The target is a bacterial DNA-binding protein of the MmcQ/YjbR family. The site in question is a patch of strands and loops where aromatic side chains and methionines sit alongside several lysines.

Target sequence: MKRSDVEKYIKEKFDILGEQIFPKYPKFSVFRHKNNKKWFALLMQLSASKLGLESDEMIEVLNLKCSPDLAMVLVDERQIFKAYHMNKKHWISINLNSKISQKTVFNLIEESFSLSK

The starting design is a helical minibinder of 77 residues: MSAKERVYEKFFIKLLSLLDKFPEYSKEEKDAFIKEFEAQAEKVEKSGLEDEEDLVDEFEFMKNLIKDEIIEYLKSQ

This is the structural model for those sequences.
């Protein structure tokens, strides 16, 4: 799944564009609520080793808010990981280069948006 | 916005500026920054912030990005 699929979905569903607020990391895009400015999604390009994989290939990673109970069930260390650099109780990291379905990713985006409201 | 949220927002802006400039620091400036950053991180940990749900996810992310820069510098020594 490509980062552009995520960007398009969020724009179509919520009318929200990604913001590049990190000059050193131009491929990091933050998606925030318009009303309270809270982050609900973060797109990144990372070395796969940052998620604990045995590869240095660059991958597309999506951080989303997730309830603690759901995060505990979803994390498989293959498609969905304990959050990169965020609270691991309330966030997950999705490897978009994995075989994870678009439907699953879009459902999780909607869940994150609802939880951050 | 609560007073606590205002303090965190100011730290967030400061952390963004530091992230951009750290690679340009001299060795002495990097070493001094690392000592100060470790002292501040210890204060945050002792305050119980890690025990609070959903407090400031943006601050946590920035703190970890700066830790990455520090670790990369230390490995290059």
């Amino acid at each position: 799944m490509k980062r552009s699929d995520v960007e398009k979905y969020i724009k179509e569903k919520f009318d929200i564009l990604g913001e590049q607020i990190f000059p050193k990391y131009p491929k990091f895009s933050v998606f925030r609520h318009k009303n309270n400015k809270k982050w609900f999604a973060l797109l990144m390009q990372l070395s796969a080793s940052k998620l604990g994989l045995e590869s240095d290939e660059m991958i597309e990673v999506l951080n989303l808010k997730c309830s603690p109970d759901l995060a505990m069930v979803l994390v498989d260390e293959r498609q969905i990981f304990k959050a990169y650099h965020m609270n691991k109780k309330h966030w997950i990291s999705i490897n978009l280069n994995s075989k994870i379905s678009q439907k699953t990713v879009f459902n999780l985006i909607e869940e994150s948006f609802s939880l951050s409201k | 916005m609560s007073a606590k949220e205002r303090v965190y927002e100011k730290f967030f802006i400061k952390l963004l500026s530091l992230l951009d400039k750290f690679p340009e620091y001299s060795k002495e400036e990097k070493d001094a920054f690392i000592k100060e950053f470790e002292a501040q991180a210890e204060k945050v940990e002792k305050s119980g912030l890690e025990d609070e749900e959903d407090l400031v996810d943006e601050f946590e992310f920035m703190k970890n990005l700066i830790k990455d820069e520090i670790i990369e510098y230390l490995k290059s020594q």

Every structure and every effect on binding here comes from computation rather than experiment. At the outset, the binder's helix 3 makes most of the contact, with some help from helix 1. Each mutant applies its swaps to the best design so far.

## Mutant 1: positions 16, 20, 65 and 69

The swaps are p.Leu16Val and p.Asp20Ile in helix 1, with p.Leu65Trp and p.Glu69Gln in helix 3. Leu16 and Asp20 rest on the target's Phe22 and Pro23, respectively. Leu65 nestles against target Phe22, Tyr25 and Phe28, while Glu69 salt-bridges to target Lys24 and hydrogen-bonds to Tyr25.

In this prediction, the swaps render the binder far less sticky toward the target. No reliable pose emerges. Tryptophan may crowd the aromatic patch, and glutamine cannot form a salt bridge, but neither is tested alone.

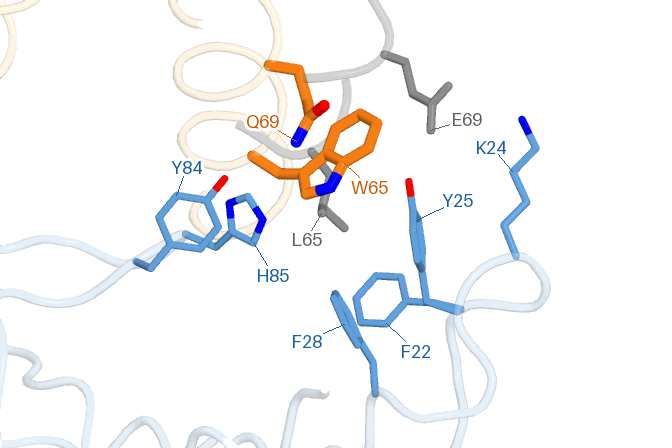
The p.Leu65Trp and p.Glu69Gln swaps, with old side chains in gray, new ones in orange, and target residues including Phe22, Lys24 and Tyr25 in blue. Throughout, dashed lines are the polar contacts of just the one model drawn; the text goes by what most predictions agree on, which may be fewer bonds.

## Mutant 2: position 58

The swap p.Glu58Gln neutralizes a helix 3 residue that lies against the target's Trp39 and hydrogen-bonds to its backbone.

Assessed computationally, the mutant outperforms the starting design, so Gln58 is carried forward. It still lies against Trp39, though without that hydrogen bond. A neutral amide may be easier than a carboxylate to shield from water beside this ring.

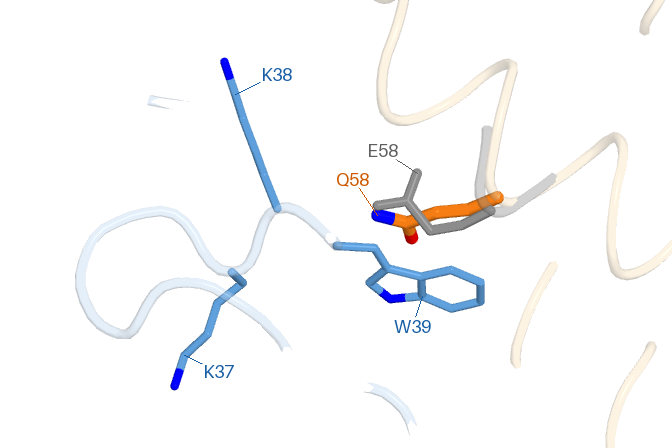
The p.Glu58Gln swap beside target Lys37, Lys38 and Trp39.

## Mutant 3: positions 16, 58, 60 and 69

This mutant combines p.Leu16Ser, p.Gln58His, p.Glu60Asp and p.Glu69Lys. Leu16 meets target Phe22, Gln58 meets Trp39, Glu60 grazes His85, and Glu69 engages Lys24 and Tyr25.

The variant is predicted to lose a great deal of affinity. The binder shifts, and although His58 hydrogen-bonds to Trp39, the contact from position 16 to Phe22 and the salt bridge to Lys24 disappear. Lys69 may be repelled by that target lysine.

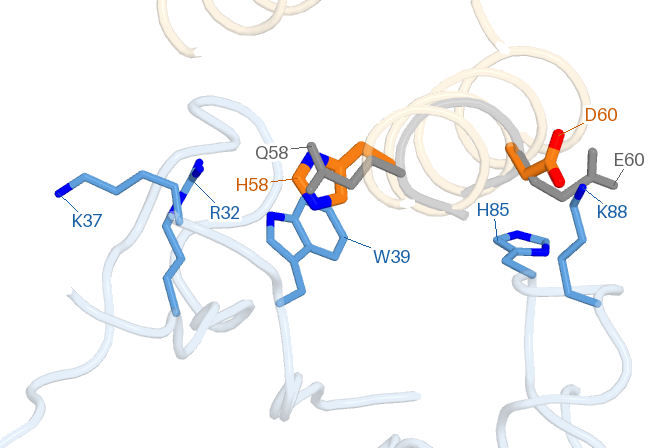
The p.Gln58His and p.Glu60Asp swaps with target Trp39, His85 and Lys88.

## Mutant 4: positions 20, 57, 58 and 68

Here the swaps are p.Asp20Thr, p.Asp57Tyr, p.Gln58Met and p.Asp68Met. Asp20 touches target Pro23 and Gln58 touches Trp39. Asp57 hydrogen-bonds to target Trp91, and Asp68 to Tyr84 and His85.

In this model, the swaps appear to leave the binder worse at binding. Tyr57 lies against target Asn87, His90 and Trp91, and Met58 stays on Trp39, but the aspartates' hydrogen bonds are gone. The added bulk probably fails to repay that loss.

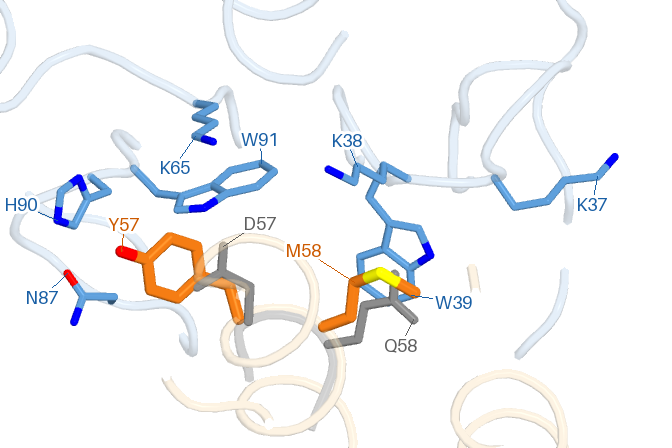
The p.Asp57Tyr and p.Gln58Met swaps near target Trp39, His90 and Trp91.

## Mutant 5: positions 11, 45, 54 and 62

The swaps p.Phe11Met and p.Glu45Lys alter residues with no lasting target contact. They come with p.Asp54Ser, where the aspartate salt-bridges to target Lys38 and Lys65, and p.Met62Val, where the methionine leans on target Phe22.

The predicted consequence is weakened binding. Ser54 only brushes the lysines, while Val62 still reaches Phe22. Lost charge pairing could contribute, as could valine's poor fit to a helix, but the causes cannot be separated.

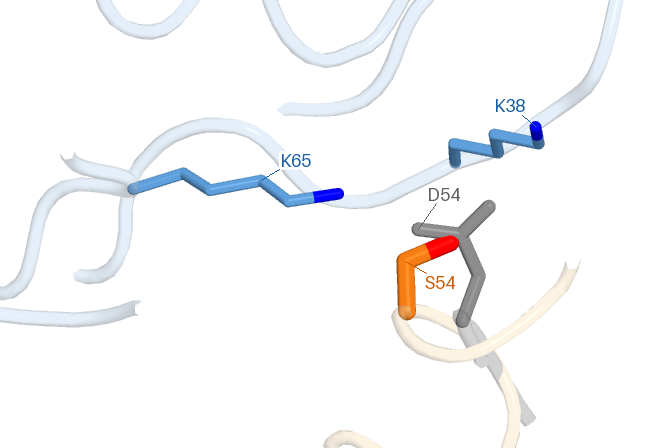
The p.Asp54Ser swap with target Lys38 and Lys65.

## Mutant 6: positions 16 and 19

In helix 1, p.Leu16Phe and p.Leu19Ile replace leucines resting on the target's Phe22 and Tyr25, respectively.

As modelled, the pair renders the binder less sticky. Phe16 still meets Phe22, but Ile19 leaves Tyr25, and the binder's Phe12 comes off target Trp39. Both replacements are hydrophobic, which suggests a problem of shape.

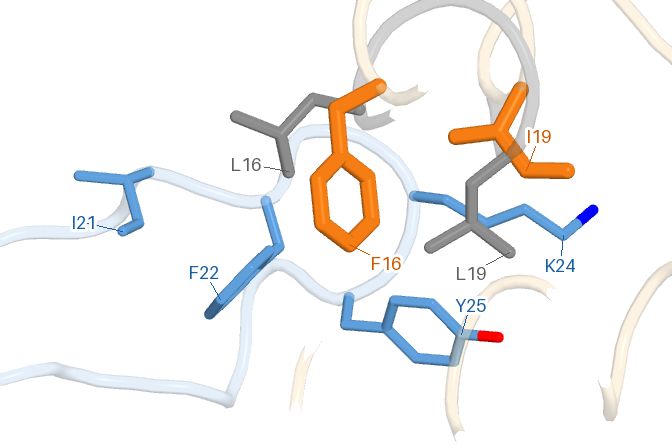
The p.Leu16Phe and p.Leu19Ile swaps beside target Phe22, Lys24 and Tyr25.

## Mutant 7: positions 61 and 62

The swaps are p.Phe61Thr and p.Met62Thr, in helix 3. Phe61 sits in a pocket formed by the target's Phe22, Phe28, Trp39, Leu42, Met44, His85 and Met86, and Met62 also touches Phe22.

On assessment, the mutant falls far below the best design so far in predicted binding, and it cannot be placed with confidence. Small, polar threonines would probably leave this greasy surface poorly covered.

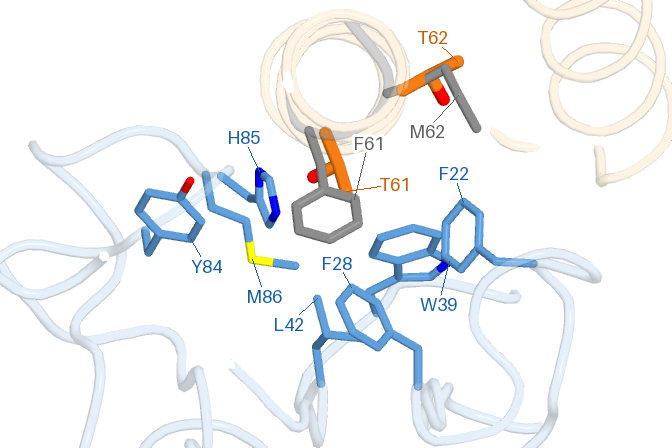
The p.Phe61Thr and p.Met62Thr swaps with target Phe22, Phe28, Trp39 and Met86.

## Mutant 8: positions 58 and 61

With p.Gln58Leu and p.Phe61Ile, aliphatic side chains replace the amide on target Trp39 and the ring in the pocket.

This variant loses much of its computed affinity, and its pose is uncertain. Isoleucine is hydrophobic but lacks phenylalanine's reach and flat face, which the pocket may need. Leu58 could share the blame.

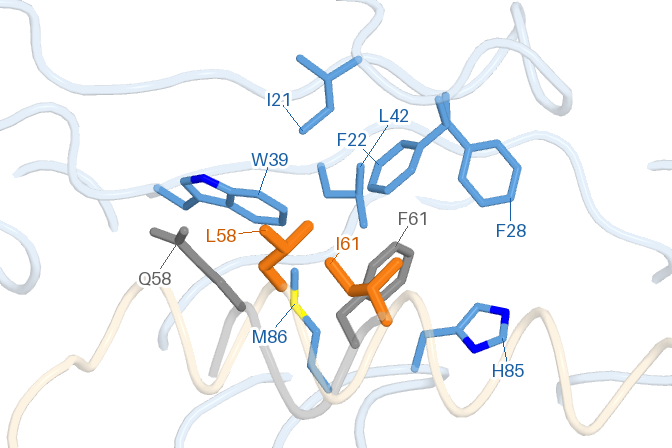
The p.Phe61Ile and p.Gln58Leu swaps with target Phe22, Phe28, Trp39 and Leu42.

## Mutant 9: positions 54, 58, 64 and 69

Helix 3 receives p.Asp54Gln, p.Gln58Leu, p.Asn64Thr and p.Glu69Asp. Asp54 pairs with target Lys38 and Lys65, Gln58 lies on Trp39, Asn64 hydrogen-bonds to the His85 backbone, and Glu69 holds Lys24 and Tyr25.

In the model, these swaps appear to leave the binder far worse at binding. There is no trustworthy pose to inspect, but changing charge and reach together may disrupt polar contacts all along the helix.

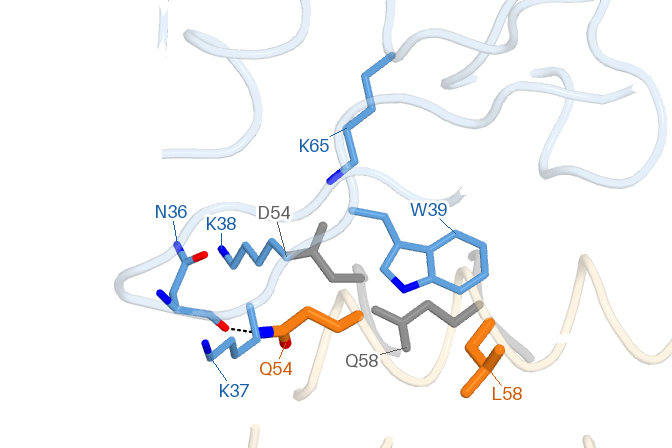
The p.Asp54Gln and p.Gln58Leu swaps near target Lys38, Trp39 and Lys65.

## Mutant 10: position 7

The swap p.Val7Lys adds a charge at a helix 1 position with no persistent target contact.

The computed consequence is preserved binding, and the swap is not kept. Lys7 also stays clear of the target, the likely reason it matters little despite some reshuffled contacts elsewhere.

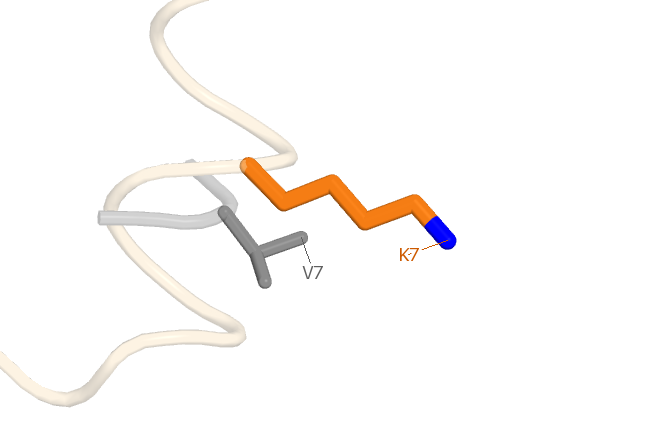
The p.Val7Lys swap, with the old binder laid onto the new pose and no target residue close enough to draw.

## Mutant 11: positions 54 and 58

Here p.Asp54Gln replaces the partner of target Lys38 and Lys65, while p.Gln58Tyr replaces the amide against target Trp39.

The swaps are predicted to render the binder less sticky. Tyr58 reaches target Ile21 as well as Trp39, but Gln54 merely skims Asn36 and Lys38. The ring may suit this spot less well than glutamine, or the lost salt bridges may go uncompensated.

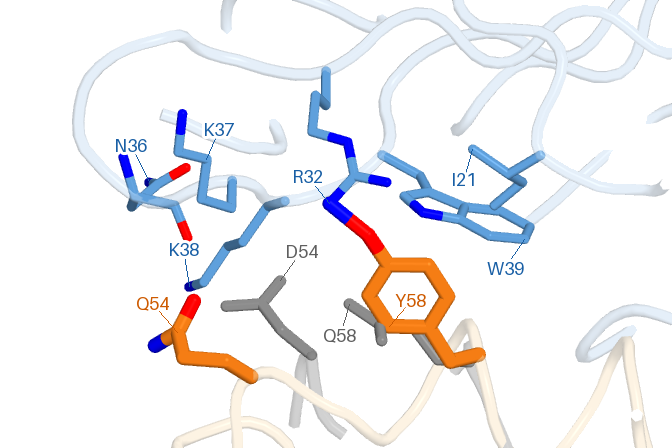
The p.Asp54Gln and p.Gln58Tyr swaps near target Ile21, Lys38 and Trp39, with the old binder laid onto the new pose.

## Mutant 12: positions 20 and 54

The swaps p.Asp20Asn and p.Asp54Ser each remove a negative charge. Asp20 sits against target Pro23, and Asp54 bridges to target Lys38 and Lys65.

Assessed in the model, the binder far outperforms the best design so far, and both swaps are carried forward. Asn20 has no stable target contact, and Ser54 rests on Lys38. Helix 1 gives up contacts through Phe12, Leu16 and Leu19, while helix 2 engages: Glu36 salt-bridges to target Lys24, Gln40 meets Phe22, and Lys43 hydrogen-bonds to the Ile21 backbone.

That exchange plausibly explains the gain. Ser54 also appears in the weaker mutant 5, so its company seems to matter, and neither swap earns sole credit.

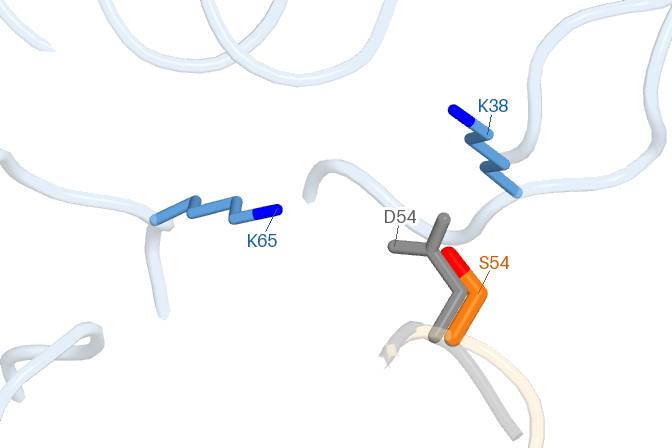
The p.Asp54Ser swap beside target Lys38 and Lys65.

## Mutant 13: positions 40 and 49

This mutant carries p.Gln40Phe and p.Leu49Arg. Gln40 touches target Phe22 and hydrogen-bonds to the Ile21 backbone, while Leu49, in a binder loop, lies along target Lys37 and Lys38.

The variant suffers a large loss of predicted affinity. Neither new residue holds the target, Glu36 and Lys43 let go, and the binder's Phe12 returns to the interface. Phenylalanine's side chain cannot supply the hydrogen bond, and the lysines may repel arginine, so either swap could dislodge helix 2.

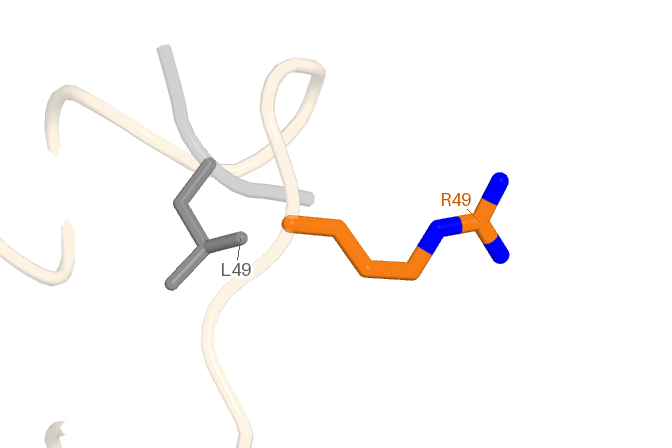
The p.Leu49Arg swap, with the old binder laid onto the new pose and no target residue near enough to draw.

## Mutant 14: positions 42 and 72

The swaps p.Glu42Lys and p.Glu72Lys reverse charges in helices 2 and 3, at positions without regular target contact.

In this model, they appear to leave the binder no better or worse at binding, and they are not retained. The binder's Glu69 loses its hydrogen bond to target Tyr25, but both lysines remain outside the interface, probably explaining the tolerance.

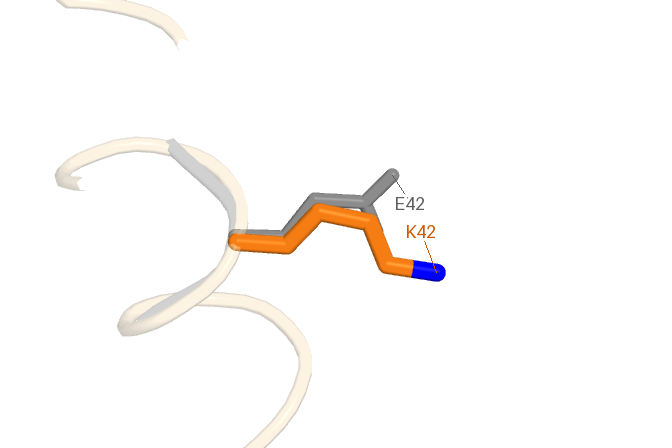
The p.Glu42Lys swap, with no target residue close enough to show.

## Mutant 15: position 8

The swap p.Tyr8Phe removes a hydroxyl from a helix 1 residue that does not consistently touch the target.

The expected consequence is unchanged binding, so Tyr8 stays. Phe8 makes no lasting contact either, suggesting that the hydroxyl has little bearing on the interface.

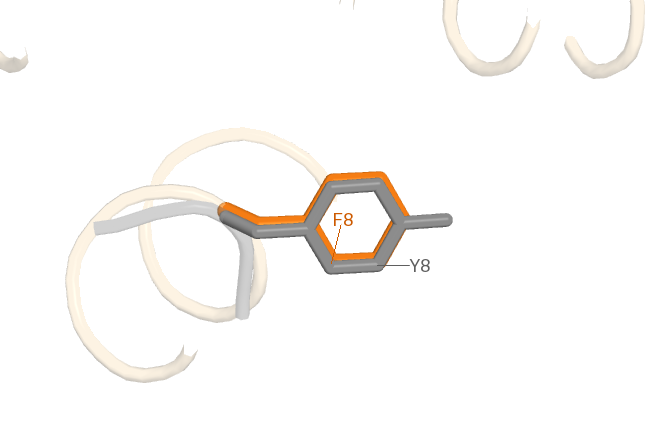
The p.Tyr8Phe swap, with no target residue within drawing range.

## Mutant 16: positions 43 and 54

The swaps are p.Lys43Leu and p.Ser54Ala. Lys43 hydrogen-bonds to the backbone of target Ile21, and Ser54 rests against target Lys38.

In this prediction, the pair renders the binder no more or less sticky, and neither is kept. Leu43 only grazes Ile21, while Ala54 stays on Lys38. The lysine's hydrogen bond and the serine's hydroxyl seem dispensable, although a new salt bridge from binder Glu72 to target Lys50 may offset losses.

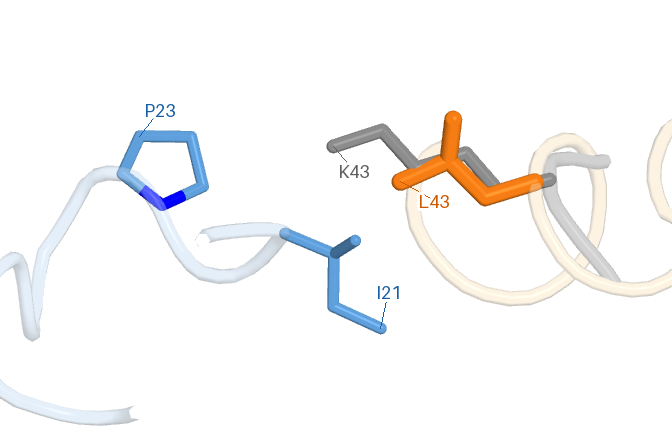
The p.Lys43Leu swap near target Ile21 and Pro23.

## Mutant 17: position 57

The swap p.Asp57Phe replaces an aspartate that fits against target Met86 and Trp91 and hydrogen-bonds to the latter.

Assessed by computation, the mutant greatly underperforms the best design so far. Phe57 touches Trp91 but loses the hydrogen bond and the Met86 contact. Nearby, binder Ser54 leaves target Lys38, and Gln58 loses a hydrogen bond to the target's Lys37 backbone. This position seems to suit a compact hydrogen-bond acceptor, which also fits the tyrosine result in mutant 4.

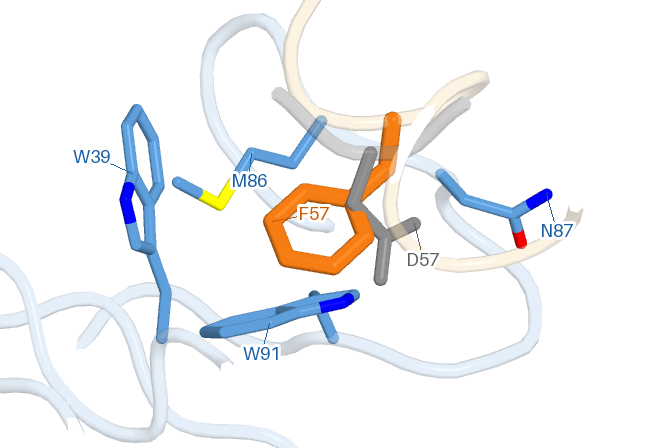
The p.Asp57Phe swap among target Trp39, Met86, Asn87 and Trp91.

## Mutant 18: positions 31, 60, 63 and 73

The swaps are p.Asp31Asn in helix 2 and p.Glu60Tyr, p.Lys63Met and p.Tyr73Phe in helix 3. Of the old residues, only Glu60 reaches the target, brushing His85, Met86 and Asn87.

The variant gains predicted affinity, and all four swaps are kept. Tyr60 settles against His85 and Met86, while the others remain off the interface. Its ring covering this loop is the likeliest explanation, though that swap is never tested alone.

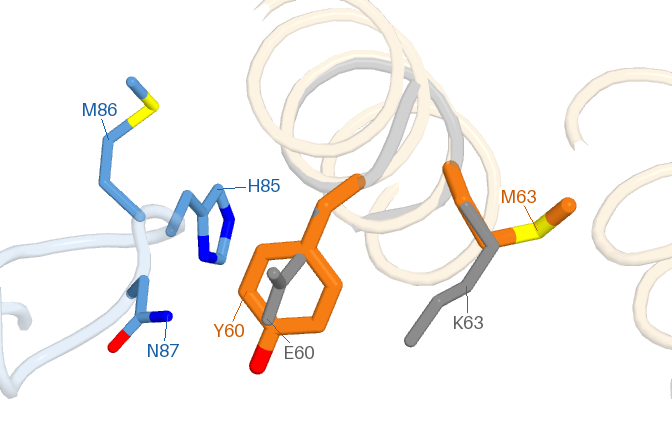
The p.Glu60Tyr and p.Lys63Met swaps with target His85, Met86 and Asn87.

## What this target wants

The best design overall is mutant 18, predicted to bind far better than the start, with a confidently modelled interface. It carries p.Asp20Asn, p.Asp31Asn, p.Asp54Ser, p.Glu58Gln, p.Glu60Tyr, p.Lys63Met and p.Tyr73Phe.

Final sequence: MSAKERVYEKFFIKLLSLLNKFPEYSKEEKNAFIKEFEAQAEKVEKSGLEDEESLVDQFYFMMNLIKDEIIEFLKSQ

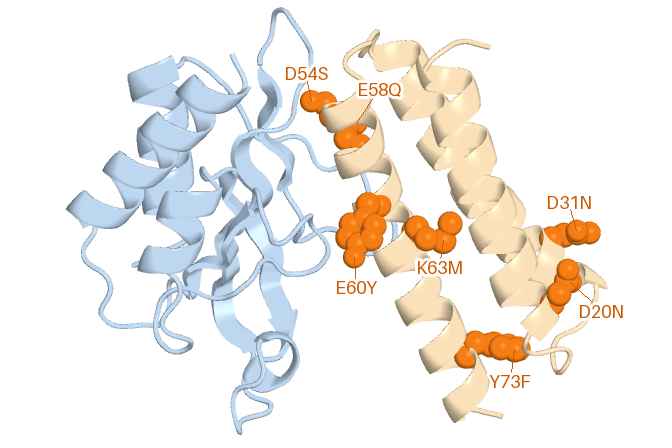
The final complex, with the target in pale blue, the binder in pale orange and side chains that differ from the start as orange spheres.

The predictions favor a hydrophobic center on helix 3, with Phe61 filling the target's pocket and Leu65 against target Phe22, Tyr25 and Phe28. An aromatic residue at position 60 probably extends that surface. The cleanest evidence, from single swaps, favors aspartate over phenylalanine at 57, beside target Trp91, and glutamine over glutamate at 58, beside target Trp39.

Around that center, the favored design uses Asn64 and Asp68 to hydrogen-bond to the target's His85 loop, and offers acids to the target's lysines: Glu36 and Glu69 to Lys24, Asp51 to Lys38, and Glu53 to Lys65. It also engages helix 2 and the following loop through Gln40 and Leu49. In that arrangement, with Asn20 present, a small neutral residue suffices at 54.

The predictions argue against a bulky ring at 57 and, less cleanly because the swaps come in groups, against shrinking Phe61, enlarging Leu65, or placing positive charges at 49 or 69, near target lysines. Swaps confined to positions off the interface, such as 7, 8, 42 and 72, make little difference to predicted binding.